Tuning a minibinder against a VapC family toxin

An arginine standing on a helix, right beside a patch of leucines and alanines, was the most distinctive residue of this site. The target was a bacterial VapC family toxin from a type II toxin-antitoxin system, and the binder was a helical protein of 66 residues. All structures and effects on binding here were computed, with a prediction model judging each interface, and none was measured.

Target sequence: MTNRLFIDTGFALSLAFASNIHYAKAVELEQEILRQQARLVTTHAVLTEIGNALSREKYRAAAARLLQGFENNPMVEIVPVTSDLYAKAFVLYRQRPDKCWGMTDCISFVVMHEQSITEALAHDIDFEQAGFTALLR

Starting binder: MARKYSKEEVRRFRAAFSPEQREVVDNFLRLQRALAEIRGEDGFDEEEVLERIVRLFREKGWIPPE

Here is the predicted structure of the unmutated complex.
């Protein structure tokens, strides 16, 4: 595991539900991140997806604290989705009609490429298809 | 209910880390509390989790032994 990792939505959601098939592995990765003091990178597009997934009333207060925890953590860089970043992601989205990559994934791939990040805290095959390592697989 | 750790023991746990490490551990604890609440878990014990992190770091040599 390298010392800079990308956080995908699936990682956060795997930790949010103990019944999730990836829960045990996500917990192991969390401990490894702490052990290595790894730097984490994500985007506001990913945080938006987490917020939407945990939008029900019973999760609302805890989800807000979770999102604030990412925003306030100096070990986590949150990349804003600027017009320039979106445009770059949209080029990738258009160029790969053969893939089922959503816009959030395309934004993630652009950030990972530009920051030379090769490993993602993710279980989605899209990351492997894009040439990255998905650590929850 | 009796406390598992004294306030002095908790201070010593926190003092085992560098200032930079303390920020990382404190943010980790905040995230763990939020996740436990989402999972519907009662009784999240930050002091117990902190003690386990201190023990782990000492076993790995990342901070000095006691």
């Amino acid at each position: 595991m390298t010392n800079r990792l990308f956080i995908d939505t699936g990682f956060a959601l795997s930790l949010a539900f103990a019944s999730n098939i990836h829960y045990a592995k996500a917990v192991e990765l969390e401990q490894e991140i702490l052990r290595q003091q790894a730097r984490l990178v994500t985007t506001h597009a990913v945080l938006t997806e987490i917020g939407n997934a945990l939008s029900r009333e019973k999760y609302r207060a805890a989800a807000a604290r979770l999102l604030q925890g990412f925003e306030n953590n100096p070990m986590v860089e949150i990349v804003p989705v600027t017009s320039d970043l979106y445009a770059k992601a949209f080029v990738l989205y258009r160029q790969r009609p053969d893939k089922c990559w959503g816009m959030t994934d395309c934004i993630s791939f652009v950030v990972m490429h530009e920051q030379s990040i090769t490993e993602a805290l993710a279980h989605d095959i899209d990351f492997e298809q894009a040439g990255f390592t998905a650590l929850l697989r | 209910m009796a406390r598992k750790y004294s306030k002095e023991e908790v201070r010593r746990f926190r003092a085992a880390f560098s200032p930079e490490q303390r920020e990382v551990v404190d943010n980790f604890l905040r995230l763990q509390r939020a996740l436990a609440e989402i999972r519907g878990e009662d009784g999240f014990d930050e002091e117990e989790v902190l003690e386990r992190i201190v023990r782990l770091f000492r076993e790995k040599g990342w901070i000095p032994p006691e």

The binder's second helix lay across the patch, near that arginine, the target's Arg65. Its third helix and the following loop met the target's Leu34 and Arg35. Every mutation was made in the binder, on the running best.

Trial 1. Leu35, on the second helix, was changed to Val. The leucine had rested on the target's Leu15, Ala16 and Leu66. The predicted effect was a large drop in affinity. No reliable binding arrangement emerged. Valine is shorter and less comfortable in a helix, so it probably filled this hydrophobic spot poorly.

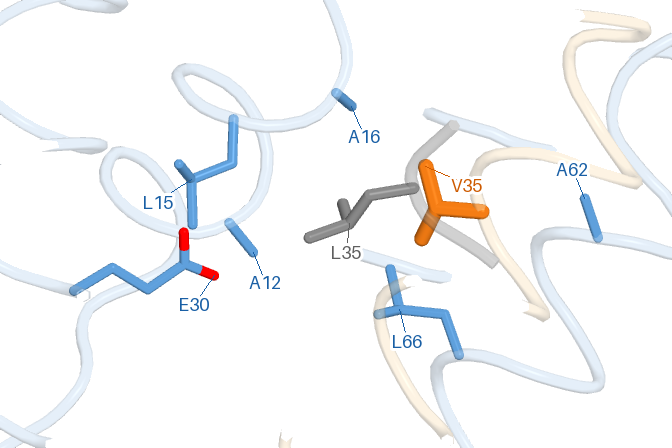
Leu35 to Val, overlaid on the earlier pose near the target's Leu15, Ala16 and Leu66, with the old side chain gray, the new one orange and target residues blue. Each close-up shows one of several predicted models, with close polar atoms joined by dashes; the text goes by what most predictions agree on, which may be fewer bonds.

Trial 2. Phe28, which lay against the target's Glu30 and Leu34, was changed to Val. This seemed to diminish predicted affinity, and the binder's placement became uncertain. A small branched side chain likely could not cover the surface that the ring had.

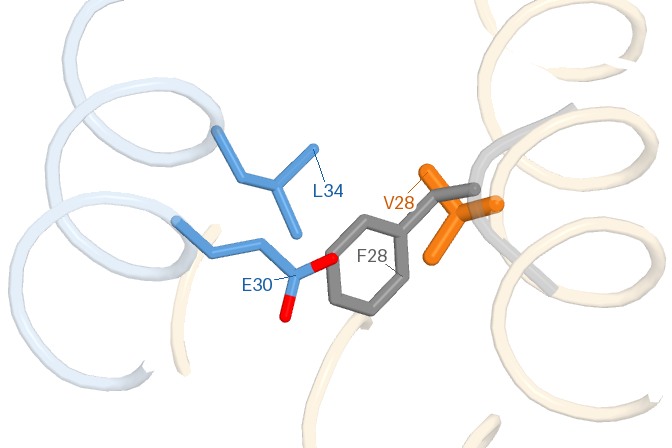
Phe28 to Val, with the target's Glu30 and Leu34.

Trial 3. Leu56, on the third helix, was changed to Ile. It had leaned on the target's Arg35. The mutation probably left the binder holding on more tightly in the model, and it became the running best. Ile56 only grazed the target's Gln31, but the binder's Leu31 gained a contact with the target's Phe70. The benefit may have come from a small shift in how the whole binder sat.

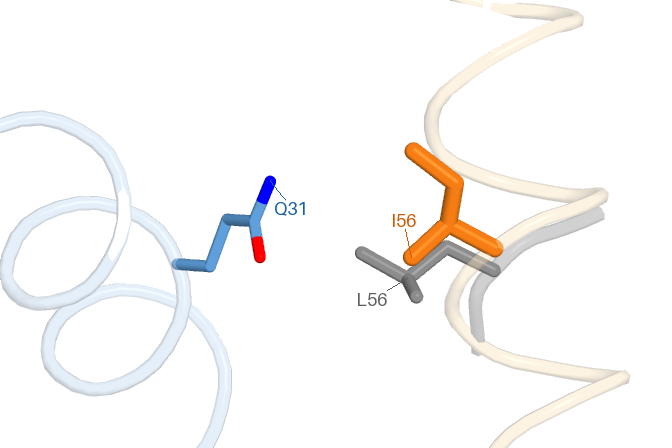
Leu56 to Ile near the target's Gln31, with the old binder overlaid on the new pose.

Trial 4. Phe28 to Ile was paired with Ala34 to Trp. Phe28 had touched the target's Glu30 and Leu34, and Ala34 the target's Arg65 and Leu66. When evaluated, the pair hurt predicted binding badly. The model found no convincing complex. Tryptophan may have crowded the target helix, but the ring at 28 was also gone, so neither could be blamed alone.

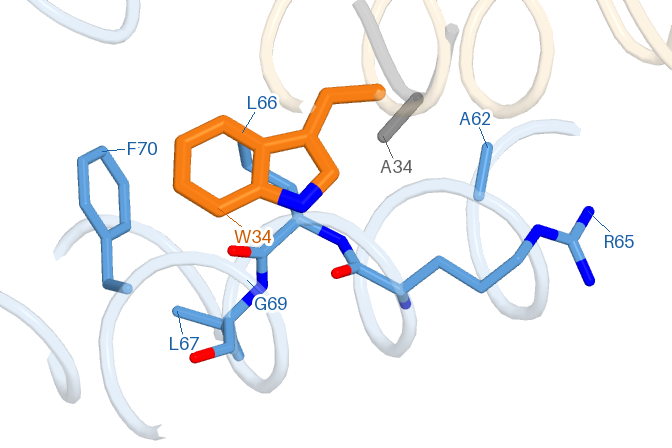
Ala34 to Trp, overlaid on the earlier pose beside the target's Arg65, Leu66 and Gly69.

Trial 5. Glu37 was changed to Lys. The glutamate had formed a salt bridge with the target's Arg65 and touched its Ala62. What this did in the model was lower affinity sharply. No dependable pose remained. The likely cause was the lost charge pair, with one positive side chain now facing another.

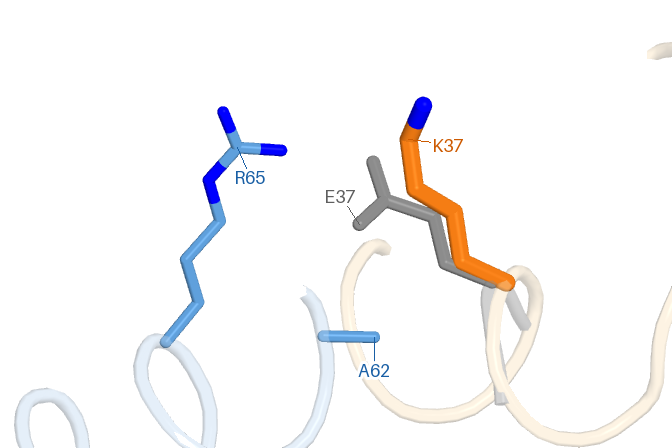
Glu37 to Lys, with the target's Ala62 and Arg65.

Trial 6. Leu31, which sat on the target's Gly69 and Phe70, was changed to Lys. Predicted affinity appeared to fall a long way, and the binder could not be placed with confidence. Glycine leaves room for a hydrophobic side chain to settle against a helix, and burying a charge there was probably costly.

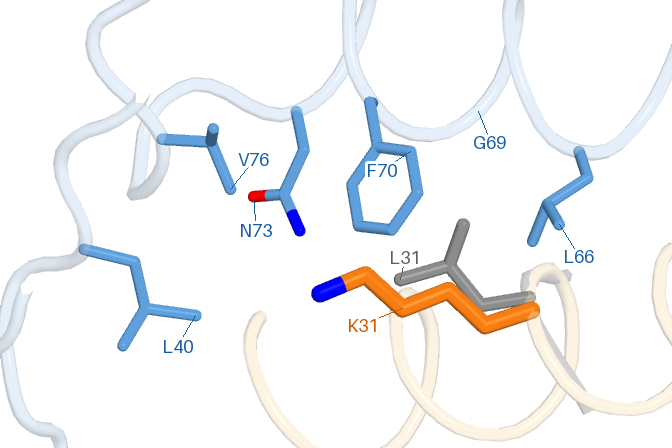
Leu31 to Lys, overlaid on the earlier pose near the target's Leu66, Gly69 and Phe70.

Trial 7. Asn27 to His came with Ile53 to Val. Asn27 had touched the target's Asn73, while Ile53 by then had no consistent contact. The pair probably left the binder binding more tightly, as modelled, and both mutations were carried forward. His27 hydrogen-bonded to the backbone of the target's Asn72 and lay against its Asn72, Asn73 and Pro74, while Val53 just brushed the target's Leu34. A polar ring plausibly suited this helix end and loop, though the two mutations were not separated.

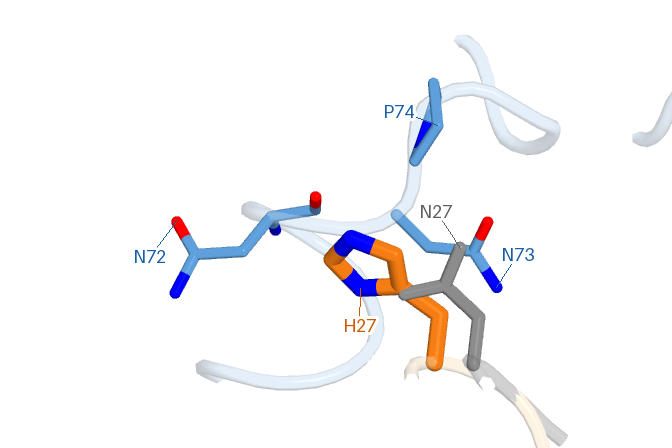
Asn27 to His, with the target's Asn72, Asn73 and Pro74.

Trial 8. Ile38 was changed to Glu. The isoleucine had nestled among the target's Ala16, Leu54, Tyr59, Ala62 and Leu66. On evaluation, the mutation did heavy damage to predicted binding. No trustworthy pose was found. A carboxylate would have shed its water in this largely nonpolar pocket and likely gained little in return.

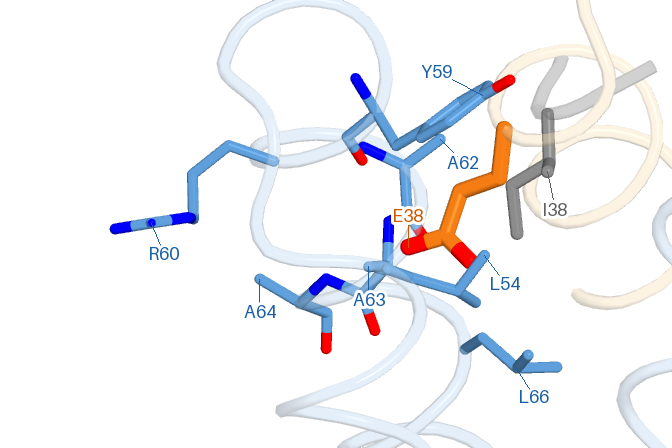
Ile38 to Glu, overlaid on the earlier pose among the target's Leu54, Tyr59, Ala62 and Leu66.

Trial 9. Glu37, still paired with the target's Arg65, was changed to Trp. The computed result was much lower affinity, with no settled arrangement of the two proteins. Aromatic rings can stack on arginine, but this one apparently could not replace the salt bridge. Together with the lysine result, this pointed to a need for negative charge.

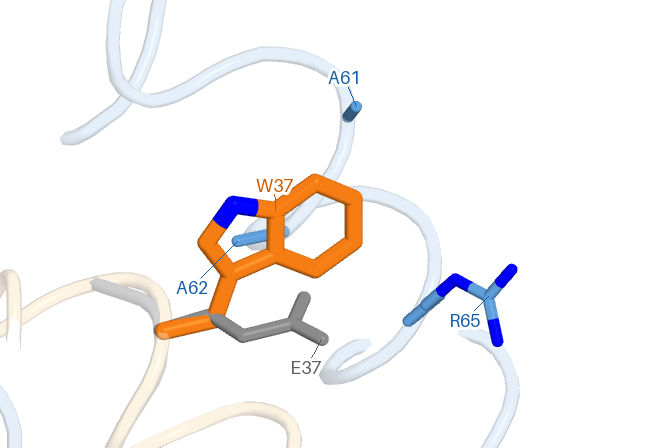
Glu37 to Trp, with the target's Ala62 and Arg65.

Trial 10. Ile38, in its pocket by the target's Leu54, Tyr59 and Leu66, was changed to His. This seemed to diminish predicted affinity greatly, and the pose was unresolved. Histidine is mostly neutral, so charge alone probably did not explain the glutamate result. The pocket appeared to reject polar side chains more generally.

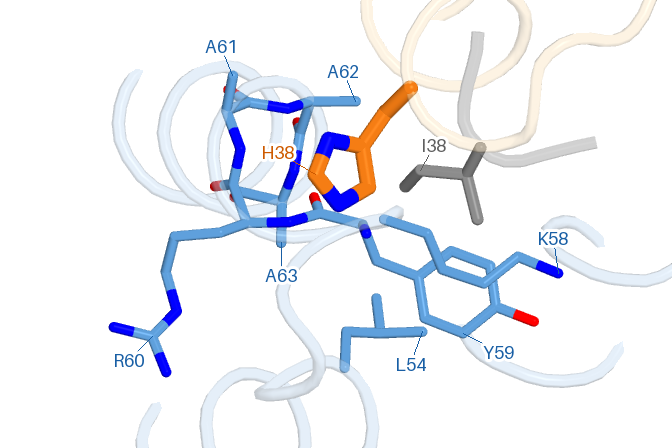
Ile38 to His, overlaid on the earlier pose near the target's Leu54, Tyr59 and Ala62.

Trial 11. His27 to Trp was combined with Arg39 to Ile. His27 had hydrogen-bonded to the backbone of the target's Asn72. Arg39 had done the same with the target's Leu15, while lying along its Ala16, Phe17, Ala18 and Tyr23. The pair probably left the binder far weaker in the model. No credible complex formed. Both backbone hydrogen bonds were presumably lost, though each mutation's share was unknown.

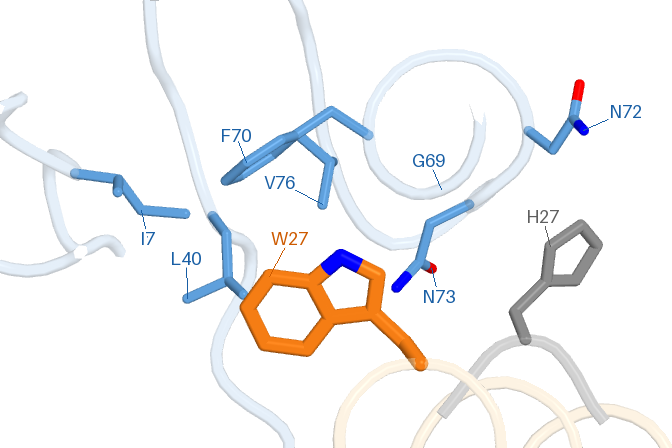
His27 to Trp, with the target's Gly69, Phe70, Asn72 and Asn73.

Trial 12. Ala34 to Met came with Ile56 to Tyr. Ala34 had touched the target's Arg65 and Leu66, and Ile56 now touched the target's Gln31, Leu34 and Arg35. When evaluated, the pair hurt predicted binding. Met34 kept the same partners, while Tyr56 met the target's Gln31 and hydrogen-bonded to its Glu32. The binder's Val53 and Phe57 gained contacts, but its Trp62 left the target's Arg35 and Gln37. The larger side chains may have shifted the binder at a cost that the new hydrogen bond did not repay.

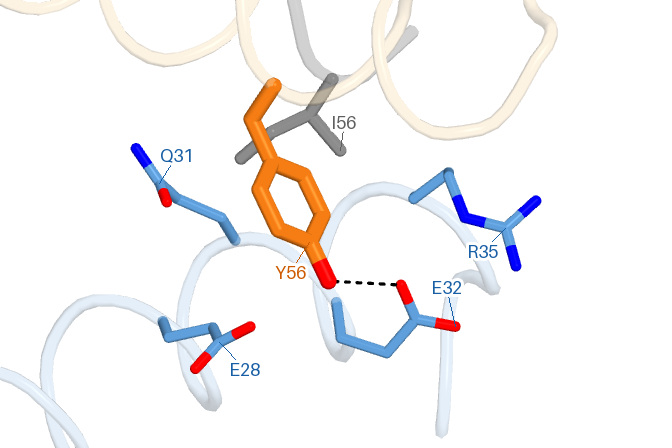
Ile56 to Tyr near the target's Gln31, Glu32 and Arg35, with the old binder overlaid on the new pose.

Trial 13. Glu37 to Gln was paired with Glu59 to Arg. These glutamates had formed salt bridges with the target's Arg65 and Arg35, respectively. The predicted effect was a steep loss of affinity. Gln37 still hydrogen-bonded to the target's Arg65, but Arg59 found no lasting partner, and the binder's Trp62 came off the target's Arg35. Losing both charge pairs was the likely cause, though their separate contributions were unclear.

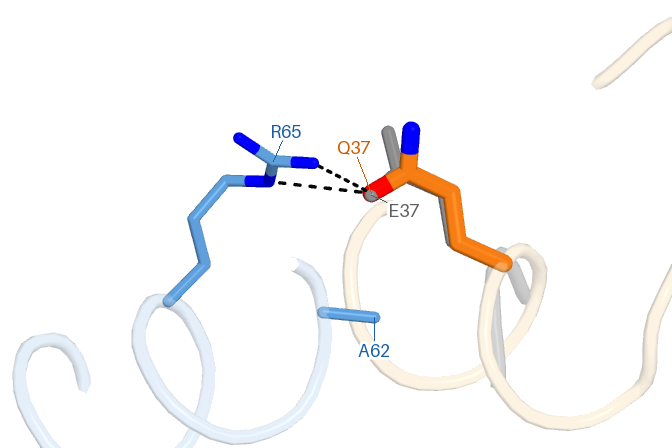
Glu37 to Gln, with the target's Ala62 and Arg65.

Trial 14. Ala2 to Ser came with Lys60 to Ala. Ala2, near the N-terminus, had no regular contact, and Lys60 only skimmed the target's Arg35. The pair seemed to enhance predicted affinity, and both mutations joined the running best. Ser2 stayed clear of the target, while Ala60 settled against the target's Arg35. The binder's Trp62 traded packing on that arginine for a hydrogen bond to its backbone, and the binder's Phe57 met the target's Leu34. Removing a positive charge beside an arginine may have helped, but Ala60 was not tested alone.

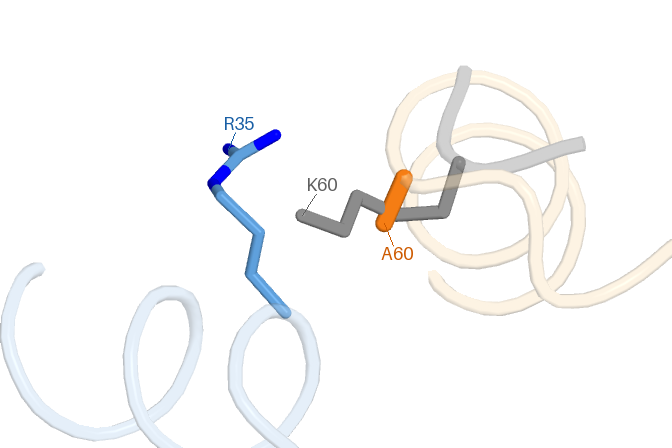
Lys60 to Ala, with the target's Arg35.

Trial 15. His27 was changed to Leu. It had lain on the target's Asn72, Asn73 and Pro74, with a hydrogen bond to the Asn72 backbone. This probably left the binder binding much less tightly, according to the model. Leu27 touched the target's Asn73 and Val76 but could not make the hydrogen bond. The binder's Phe28 and Leu31 gained contacts, while its Ile38 lost the target's Leu66 and its Trp62 lost the target's Arg35 and Gln37. The polar ring had likely helped keep the whole binder aligned.

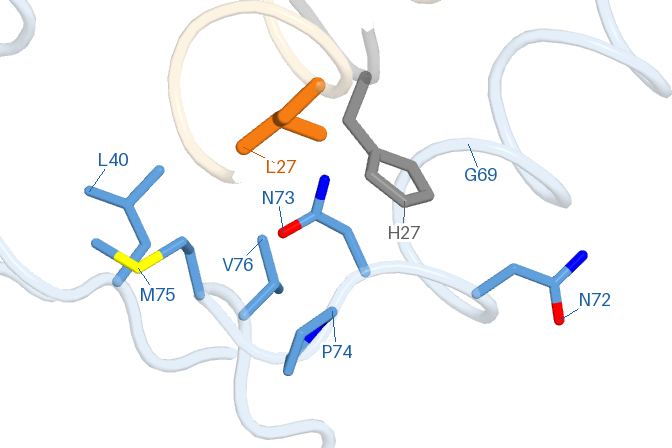
His27 to Leu, with the target's Asn72, Asn73, Pro74 and Val76.

Trial 16. Leu35 to Gln was combined with Arg39 to Glu. Leu35 had covered the target's Leu15, Ala16 and Leu66. Arg39 had hydrogen-bonded to the backbone of the target's Leu15 and touched its Ala16, Ala18 and Tyr23. On evaluation, the pair hurt predicted binding severely. The model could not place the binder reliably. Either mutation might have sufficed, since glutamine put a polar group on the hydrophobic patch and glutamate cannot normally donate a hydrogen bond to a backbone carbonyl.

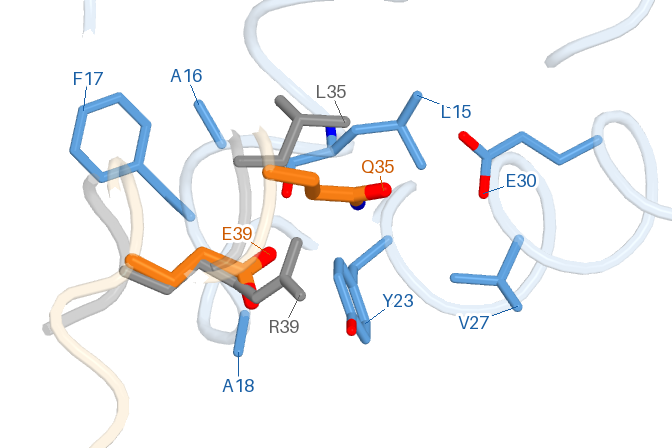
Arg39 to Glu and Leu35 to Gln, overlaid on the earlier pose near the target's Leu15, Ala16, Ala18 and Tyr23.

Trial 17. Glu47, on the third helix and without a stable target contact, was changed to Ser. What this did in the model was raise affinity, and the variant became the running best. Ser47 made no regular contact either, so the contacts did not explain the gain.

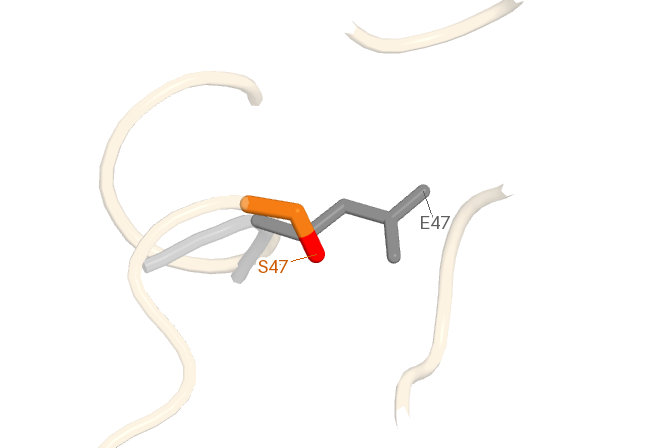
Glu47 to Ser, with no target residue close enough to be drawn.

Trial 18. Lys4 to Arg, in the N-terminal loop, came with Ala16 to Leu, on the binder's first helix. Neither original residue had a consistent target contact. The pair seemed to leave predicted affinity about the same, and the running best stayed as it was. The new side chains also stayed off the target, which probably explained the lack of effect.

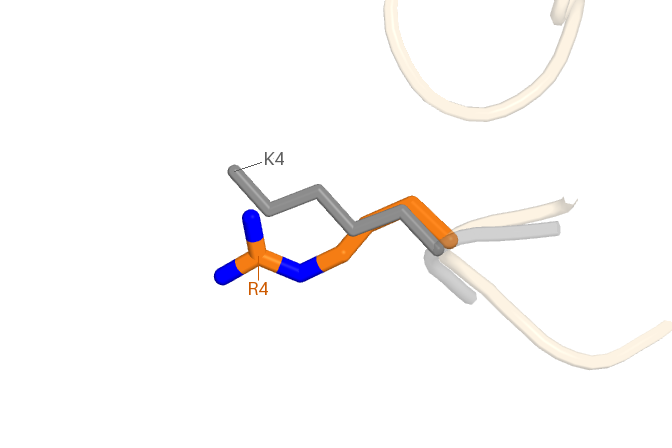
Lys4 to Arg, with no target residue close enough to be drawn.

The overall best was the design from trial 17, carrying Ala2 to Ser, Asn27 to His, Glu47 to Ser, Ile53 to Val, Leu56 to Ile and Lys60 to Ala. It had a confidently modelled interface and was predicted to bind far better than the start.

Final binder: MSRKYSKEEVRRFRAAFSPEQREVVDHFLRLQRALAEIRGEDGFDESEVLERVVRIFREAGWIPPE

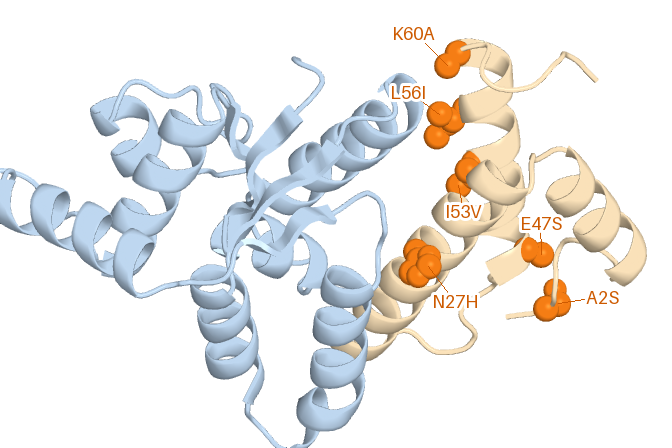
The whole final complex, with the target pale blue, the binder pale orange and the side chains that differ from the start as orange spheres.

The predictions favored a hydrophobic stripe along the binder's second helix: Leu31 on the target's Gly69 and Phe70, Leu35 on the target's Leu15, Ala16 and Leu66, and Ile38 in the pocket by the target's Leu54 and Tyr59. Beside it, they preferred the large ring of Phe28 over the target's Leu34. Charge at 31, polar side chains at 38 and shortening at 28 or 35 were all disfavored.

Around that stripe, the predictions favored specific polar partners: an acid at 37 for the target's Arg65, and histidine at 27 for the backbone of the target's Asn72. Lysine or tryptophan at 37 and leucine at 27 fared poorly. On weaker evidence, from paired mutations, they also favored a small residue at 34 and Arg39 for the backbone of the target's Leu15.

On the third helix, the predictions favored Ile56 against the target's Gln31, Leu34 and Arg35. More tentatively, they favored an acid at 59 and a small neutral residue at 60, with no positive charge from either position next to the target's Arg35.